Student: The target is a protein containing the C-terminal domain of the transcription regulator TrmB.

Target sequence: MRISCYTSGEFDEHLRKSLSDPSYKRVYVVSTYLNKDVAKLLALGARDKKIWIIVKIMSYTRKSIRESIKQAIRYLKKEAKGRVRVRRNEDLTLNMFILLRGQRATKREQGELLVVSYPTPSPRSEKAIKKCGFVMFSSTDSKEVTEARAVFDKLWAESLVFKL

Starting minibinder: MKKDKISFADFLLTPRVKIDGNKIFVFAEKDGKRFVVVLKSDDDDLDLRTFPFDYSQLKEYKD

The predicted pose of the binder on its target:
Amino acid sequence: MRISCYTSGEFDEHLRKSLSDPSYKRVYVVSTYLNKDVAKLLALGARDKKIWIIVKIMSYTRKSIRESIKQAIRYLKKEAKGRVRVRRNEDLTLNMFILLRGQRATKREQGELLVVSYPTPSPRSEKAIKKCGFVMFSSTDSKEVTEARAVFDKLWAESLVFKL
Amino acid sequence: MKKDKISFADFLLTPRVKIDGNKIFVFAEKDGKRFVVVLKSDDDDLDLRTFPFDYSQLKEYKD
Repeated sequence: MRISCYTSGEFDEHLRKSLSDPSYKRVYVVSTYLNKDVAKLLALGARDKKIWIIVKIMSYTRKSIRESIKQAIRYLKKEAKGRVRVRRNEDLTLNMFILLRGQRATKREQGELLVVSYPTPSPRSEKAIKKCGFVMFSSTDSKEVTEARAVFDKLWAESLVFKL
Repeated sequence: MKKDKISFADFLLTPRVKIDGNKIFVFAEKDGKRFVVVLKSDDDDLDLRTFPFDYSQLKEYKD
């Protein structure tokens, strides 16, 4: 597994490149927020991929944030039709993308794992935070990618169908 | 178990990151126990573009 310091633009570019790779056929997403820019990238990926998404939505989520997430999901479902499935969960701190080769789940998955974390700054680290808006953990190791899918499957089973 | 180690699945469910000077602190939790590993840049400014990370190096700590 690797750790990378990215700007938001560098993360978006990495995600765009991975979602454009035709060898990936299945995408599993856990996100504490989903904006329209990420939804556009996922919609392009959904042209040739199936996508499963778990979003964080709580009862106390601000109305504007909730509506922004709903709009992003509405856009994505319109563009991707039946290729995207969405569930909601309240107890998420994980931001994860799993991109898998092949159309069917296997015992030994091949693909890419991306885990995003937002670093907590300190007064001494303000300069570094400008250079590193995102910390990304990444792996192409089959064991780690397969274990990440198992974590997703458990969260998916615990999540509720998202109705617009 | 005798272990102060964390599983990959437990790490994935709980990752937190703090940056302080030329150090990145990676935290995880399991069963109320806290785990950390410190990654250090060699220079005065943080130059953390991309380098190896091994979740099995997370070790339990106390305040």

What is the site like?

Tutor: It spans an edge strand, a largely hydrophobic sheet face, and neighboring helices and loops. All structures and binding effects here are computed rather than measured.

Student: The first trial gives the binder glutamine in place of Leu12, alanine in place of Val17, leucine in place of Lys18 and proline in place of Val26. Should I worry about binding?

Tutor: Yes, it is predicted to worsen greatly, with no reliable pose. Leu12, Val17 and Val26 normally cover target residues including Ala148, Val135 and Phe137, and proline may also disrupt the binder's second strand.

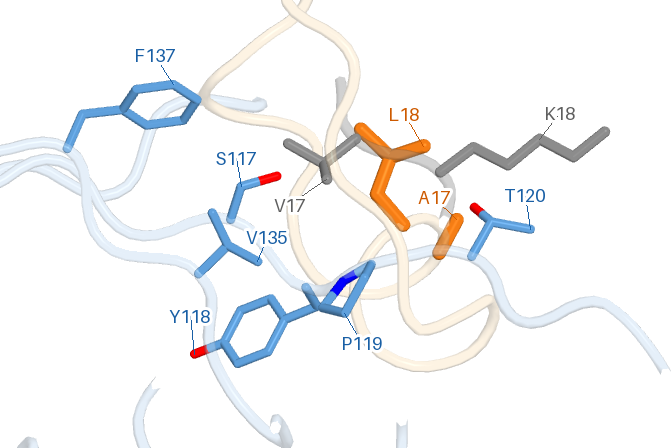
Alanine in place of Val17 and leucine in place of Lys18, overlaid on the earlier pose near target Thr120 and Val135, with old side chains gray, new ones orange and target residues blue. The close-ups each come from a single predicted structure, whose polar contacts are dashed; the description keeps to bonds found in a majority of the models.

Student: Is binding worse with phenylalanine in place of Leu12, leucine in place of Arg16, methionine in place of Leu39 and alanine in place of Phe53?

Tutor: Yes, the prediction is far worse, with no dependable pose. Losing the Phe53 ring, which covers target Met1, Ile3 and Phe137, is one plausible cause.

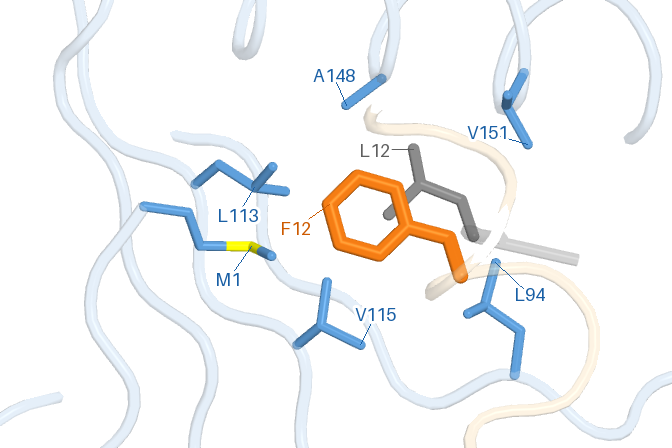
Phenylalanine in place of Leu12, near target Val115 and Ala148.

Student: Are leucine in place of Val17, lysine in place of Arg49 and tyrosine in place of Phe51 harmful or helpful?

Tutor: Harmful, as modelled. Positions 17 and 49 lose backbone hydrogen bonds to target Thr120 and Cys5, and position 51 stops packing against target Ile3.

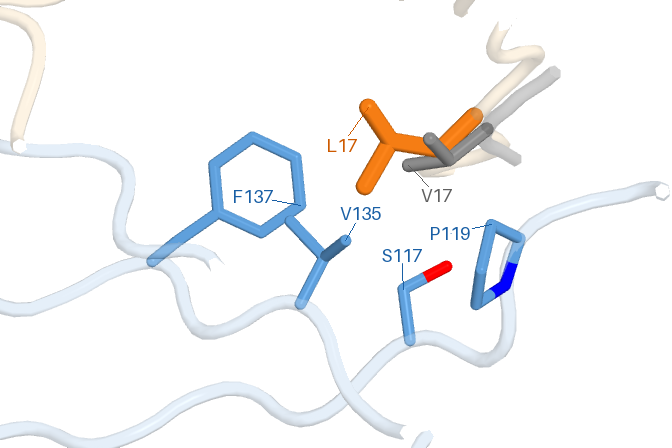
Leucine in place of Val17, near target Pro119 and Val135.

Student: Could leucine in place of Phe8, phenylalanine in place of Leu39 and isoleucine in place of Leu46 wreck binding?

Tutor: No, predicted binding hardly changes, so the start remains the running best. Position 8 loses target Met1 and Leu113, while binder Asp20 gains a salt bridge to target Arg124.

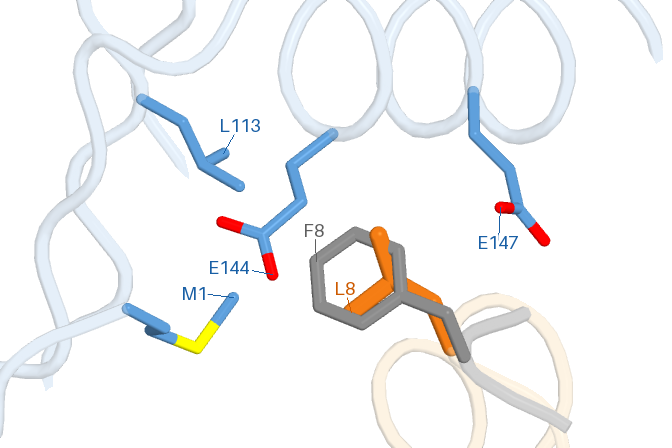
Leucine in place of Phe8, near target Met1 and Glu144.

Student: Is binding worse with histidine in place of Arg16, lysine in place of Arg49 and histidine in place of Tyr55?

Tutor: No, the predictions are comparable, and nothing is kept. His16 adds a hydrogen bond to target Thr120, and Lys49 retains the backbone bond to target Cys5.

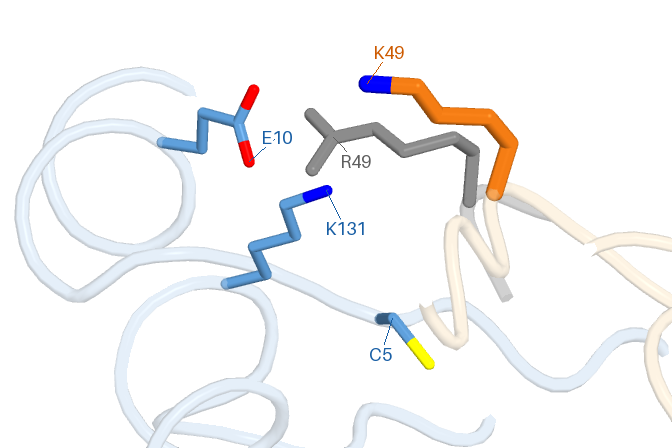
Lysine in place of Arg49, near target Cys5.

Student: Do tyrosine in place of Arg16, glutamine in place of Ile24 and asparagine in place of Leu39 harm or help?

Tutor: They harm predicted binding. Position 39 loses target Ile3, and binder Leu13, Val17 and Ile19 also shed contacts. Polar amides probably suit this greasy patch poorly.

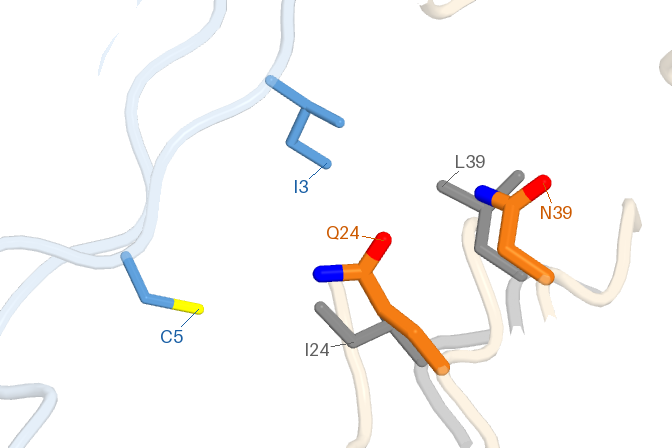
Glutamine in place of Ile24 and asparagine in place of Leu39, near target Ile3.

Student: Should I worry about phenylalanine in place of Leu39, threonine in place of Arg49 and aspartate in place of Pro52?

Tutor: No, predicted binding improves, making this the running best. Phe39 keeps target Ile3, and binder Leu12 and Asp47 gain target Val151 and Lys131. Yet position 49 loses its backbone bond, so contacts explain this only partly.

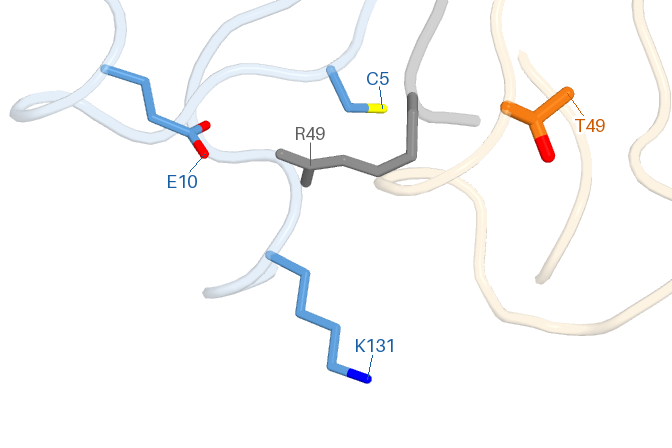
Threonine in place of Arg49, near target Cys5 and Lys131.

Student: Is binding worse with tryptophan in place of Phe11, glutamate in place of both Leu13 and Asp45, and isoleucine in place of Phe53?

Tutor: Yes, far worse in the prediction. Glu13 trades packing against target Val151 and Leu155 for a salt bridge to target Lys154, and Ile53 misses target Phe137. An ion pair may not repay lost hydrophobic burial.

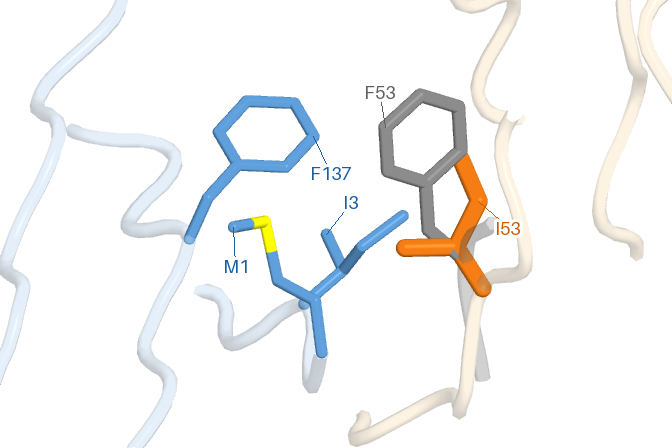
Isoleucine in place of Phe53, near target Ile3 and Phe137.

Student: Are leucine in place of Ile24, isoleucine in place of Val38 and serine in place of Asp47 harmful or helpful?

Tutor: Neither; they are predicted to be roughly neutral and are dropped. Leu24 gains target Ile3 and Val135 without evident benefit, and position 38 stays off the interface.

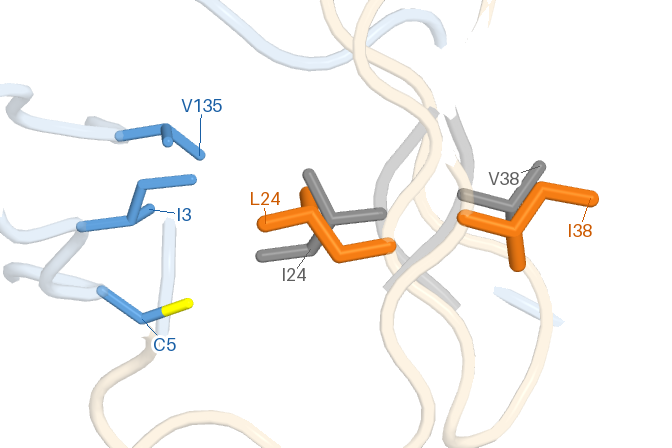
Leucine in place of Ile24 and isoleucine in place of Val38, with target Ile3 and Val135.

Student: Might asparagine in place of Phe8, isoleucine in place of Ala9, valine in place of Leu13 and tryptophan in place of Phe51 wreck binding?

Tutor: Yes, expected binding falls sharply. On the binder's helix, Asn8 loses target Met1 and Leu113, and the shorter Val13 loses target Val151 and Leu155. Ile9 reaching target Val151 apparently cannot compensate.

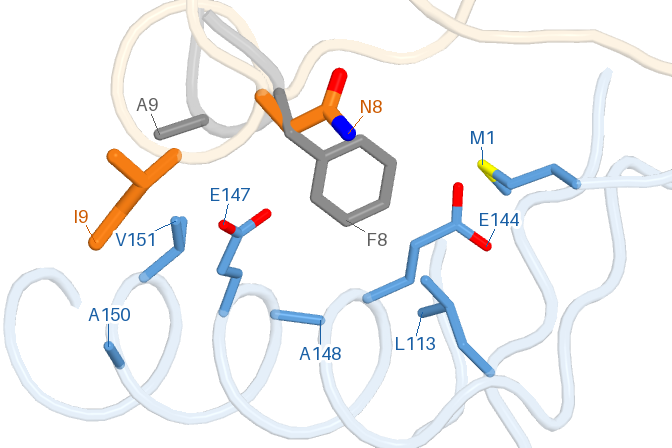
Asparagine in place of Phe8 and isoleucine in place of Ala9, near target Glu147 and Val151.

Student: Is binding worse with histidine in place of Arg16, tryptophan in place of Ile19 and isoleucine in place of Phe53?

Tutor: Yes, computed binding is much worse. Trp19 exchanges target Ile129 for Cys5 and Val135, and binder Phe39 loses target Ile3. Ile53 keeps its position's contacts, so the cause is unclear, though crowding is possible.

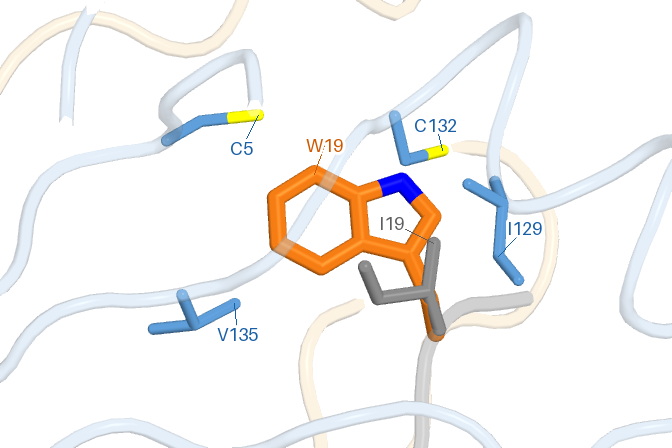
Tryptophan in place of Ile19, near target Cys132 and Val135.

Student: Do leucine in place of both Phe8 and Ile24, and valine in place of Pro15, harm or help?

Tutor: They help predicted binding, and all carry forward. Position 15 moves from target Leu94 to Phe137, Leu24 meets target Ile3 and Val135, and binder Thr49 pairs with target Cys5. Both leucines appear in neutral trials, which hints at Val15 without isolating it.

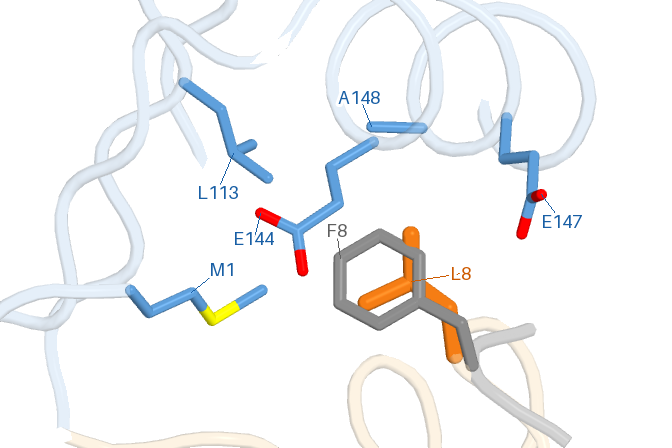
Leucine in place of Phe8, near target Glu144 and Glu147.

Student: Should I worry about valine in place of Phe11, threonine in place of Val15, tryptophan in place of Val17 and tyrosine in place of Asp47?

Tutor: Yes, a large loss is predicted. Positions 11 and 15 stop packing against target Phe137, and Trp17, perhaps too bulky, loses the backbone bond to target Thr120.

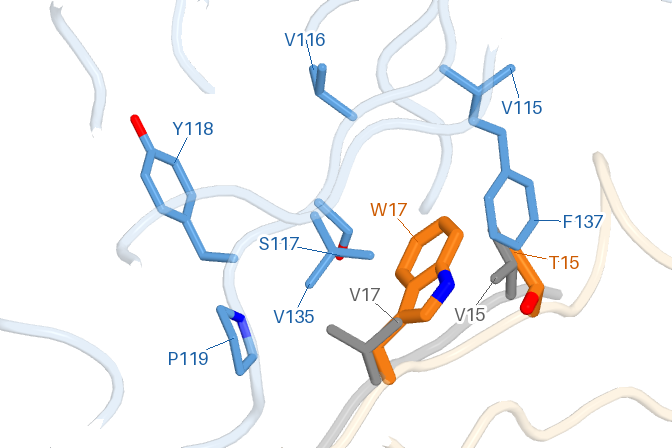
Tryptophan in place of Val17 and threonine in place of Val15, near target Phe137.

Student: Is binding worse with histidine in place of Leu8, valine in place of Leu12, methionine in place of Leu13 and glutamate in place of Gly21?

Tutor: Yes, far worse as modelled, with no trustworthy pose. Leu12 and Leu13 normally rest against target Ala148, Val151 and Leu155, so reshaping them may unseat the binder's helix.

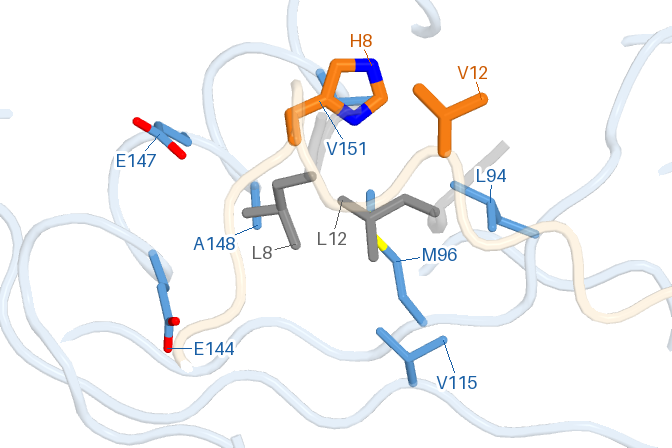
Histidine in place of Leu8 and valine in place of Leu12, near target Glu147 and Ala148.

Student: Are valine in place of Leu8, glycine in place of Leu12 and proline in place of Asp52 harmful or helpful?

Tutor: Very harmful in the prediction, which finds no convincing pose. Glycine removes the side chain touching target Met96, Ala148 and Val151, and tends to destabilize helices.

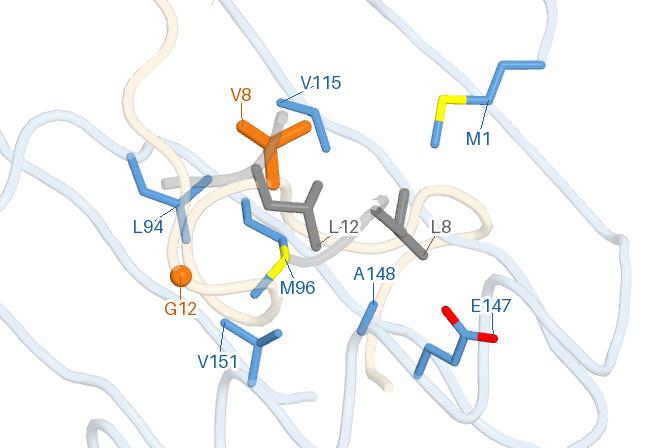
Valine in place of Leu8 and glycine in place of Leu12, overlaid on the earlier pose near target Ala148.

Student: Could phenylalanine in place of Leu12, serine in place of both Asp43 and Asp47, and glycine in place of Leu48 wreck binding?

Tutor: No, they are predicted to enhance it and join the running best. Phe12 keeps target Ala148 and trades target Met96 and Val151 for Met1, Leu113, Val115 and Glu147, while the substituted loop's contacts change little. The ring plausibly fills a hollow, suggesting the second trial suffers from its other substitutions or different background.

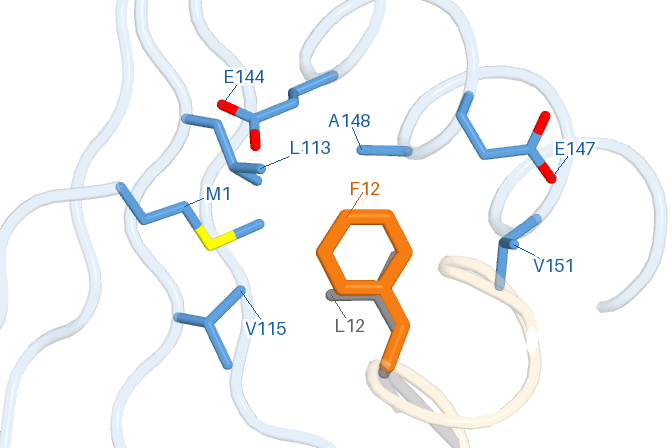
Phenylalanine in place of Leu12, near target Met1, Leu113 and Val115.

Student: Is binding worse with tryptophan in place of Leu13, leucine in place of Val26, isoleucine in place of Thr49 and methionine in place of Phe51?

Tutor: Yes, it is predicted to be far worse. Position 13 loses its backbone hydrogen bond to target Thr93, and binder Phe11 and Leu24 lose target Met1 and Ile3. Most contacts survive, leaving the drop's size unexplained.

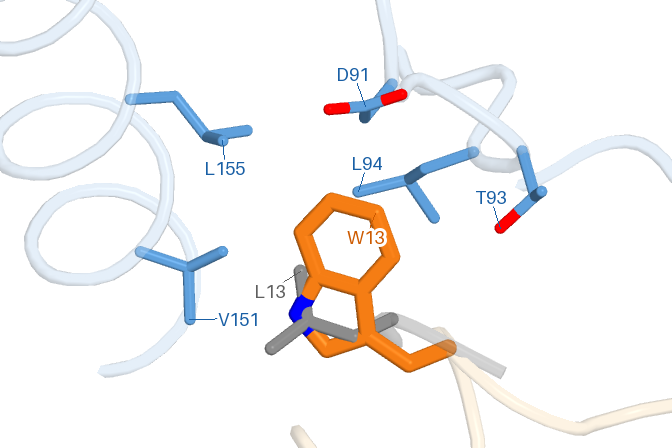
Tryptophan in place of Leu13, near target Thr93 and Leu155.

Student: Do asparagine in place of Leu8 and glutamine in place of both Val17 and Ile19 harm or help?

Tutor: They greatly harm predicted binding. Asn8 hydrogen-bonds to target Glu147, but Gln17 loses target Phe137 and Thr120, and Gln19 only grazes target Cys132. This binder strand seems to need nonpolar side chains.

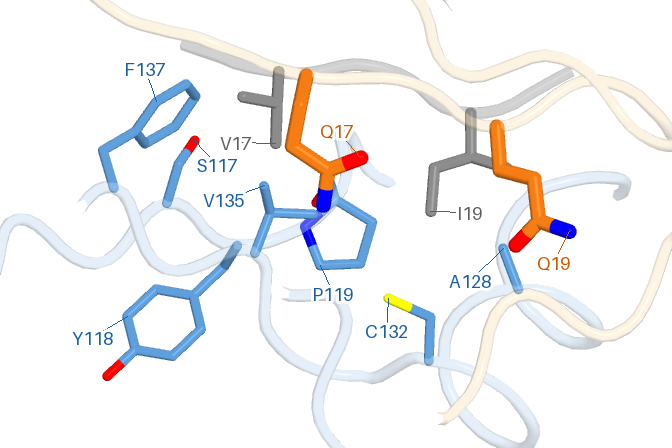
Glutamine in place of Val17 and Ile19, near target Cys132 and Phe137.

Student: Which design is best overall?

Tutor: The one from trial 16, predicted to bind far better than the start, with a confidently modelled interface. It carries Leu8, Phe12, Val15, Leu24, Phe39, Ser43, Ser47, Gly48, Thr49 and Asp52.

Final binder: MKKDKISLADFFLTVRVKIDGNKLFVFAEKDGKRFVVVFKSDSDDLSGTTFDFDYSQLKEYKD

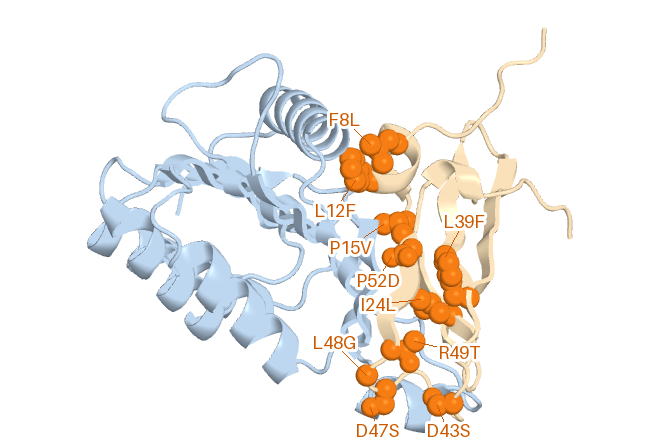
The final complex, with the target pale blue, the binder pale orange and changed side chains as orange spheres.

Student: What does this target want from a binder?

Tutor: The predictions favor a strand pairing binder Thr49, Phe51 and Phe53 with the backbone of target Cys5, Ile3 and Met1. Hydrophobic side chains at binder positions 11, 15, 17, 26 and 53 surround target Phe137, while Leu24 and Phe39 cover target Ile3. On the binder's helix, they favor leucine or phenylalanine at 8, an aromatic ring at 12, and Leu13 against target Val151 and Leu155. Binder Asp20, Asp45 and Asp52 complement target Arg124, Lys131 and Arg2.

Because substitutions come in groups, single-position lessons are inferences. Still, the predictions favor keeping compact Val17 and Ile19, and avoiding polar side chains at the hydrophobic anchors, tryptophan in the packed interface, and loss of the rings at 11 and 53.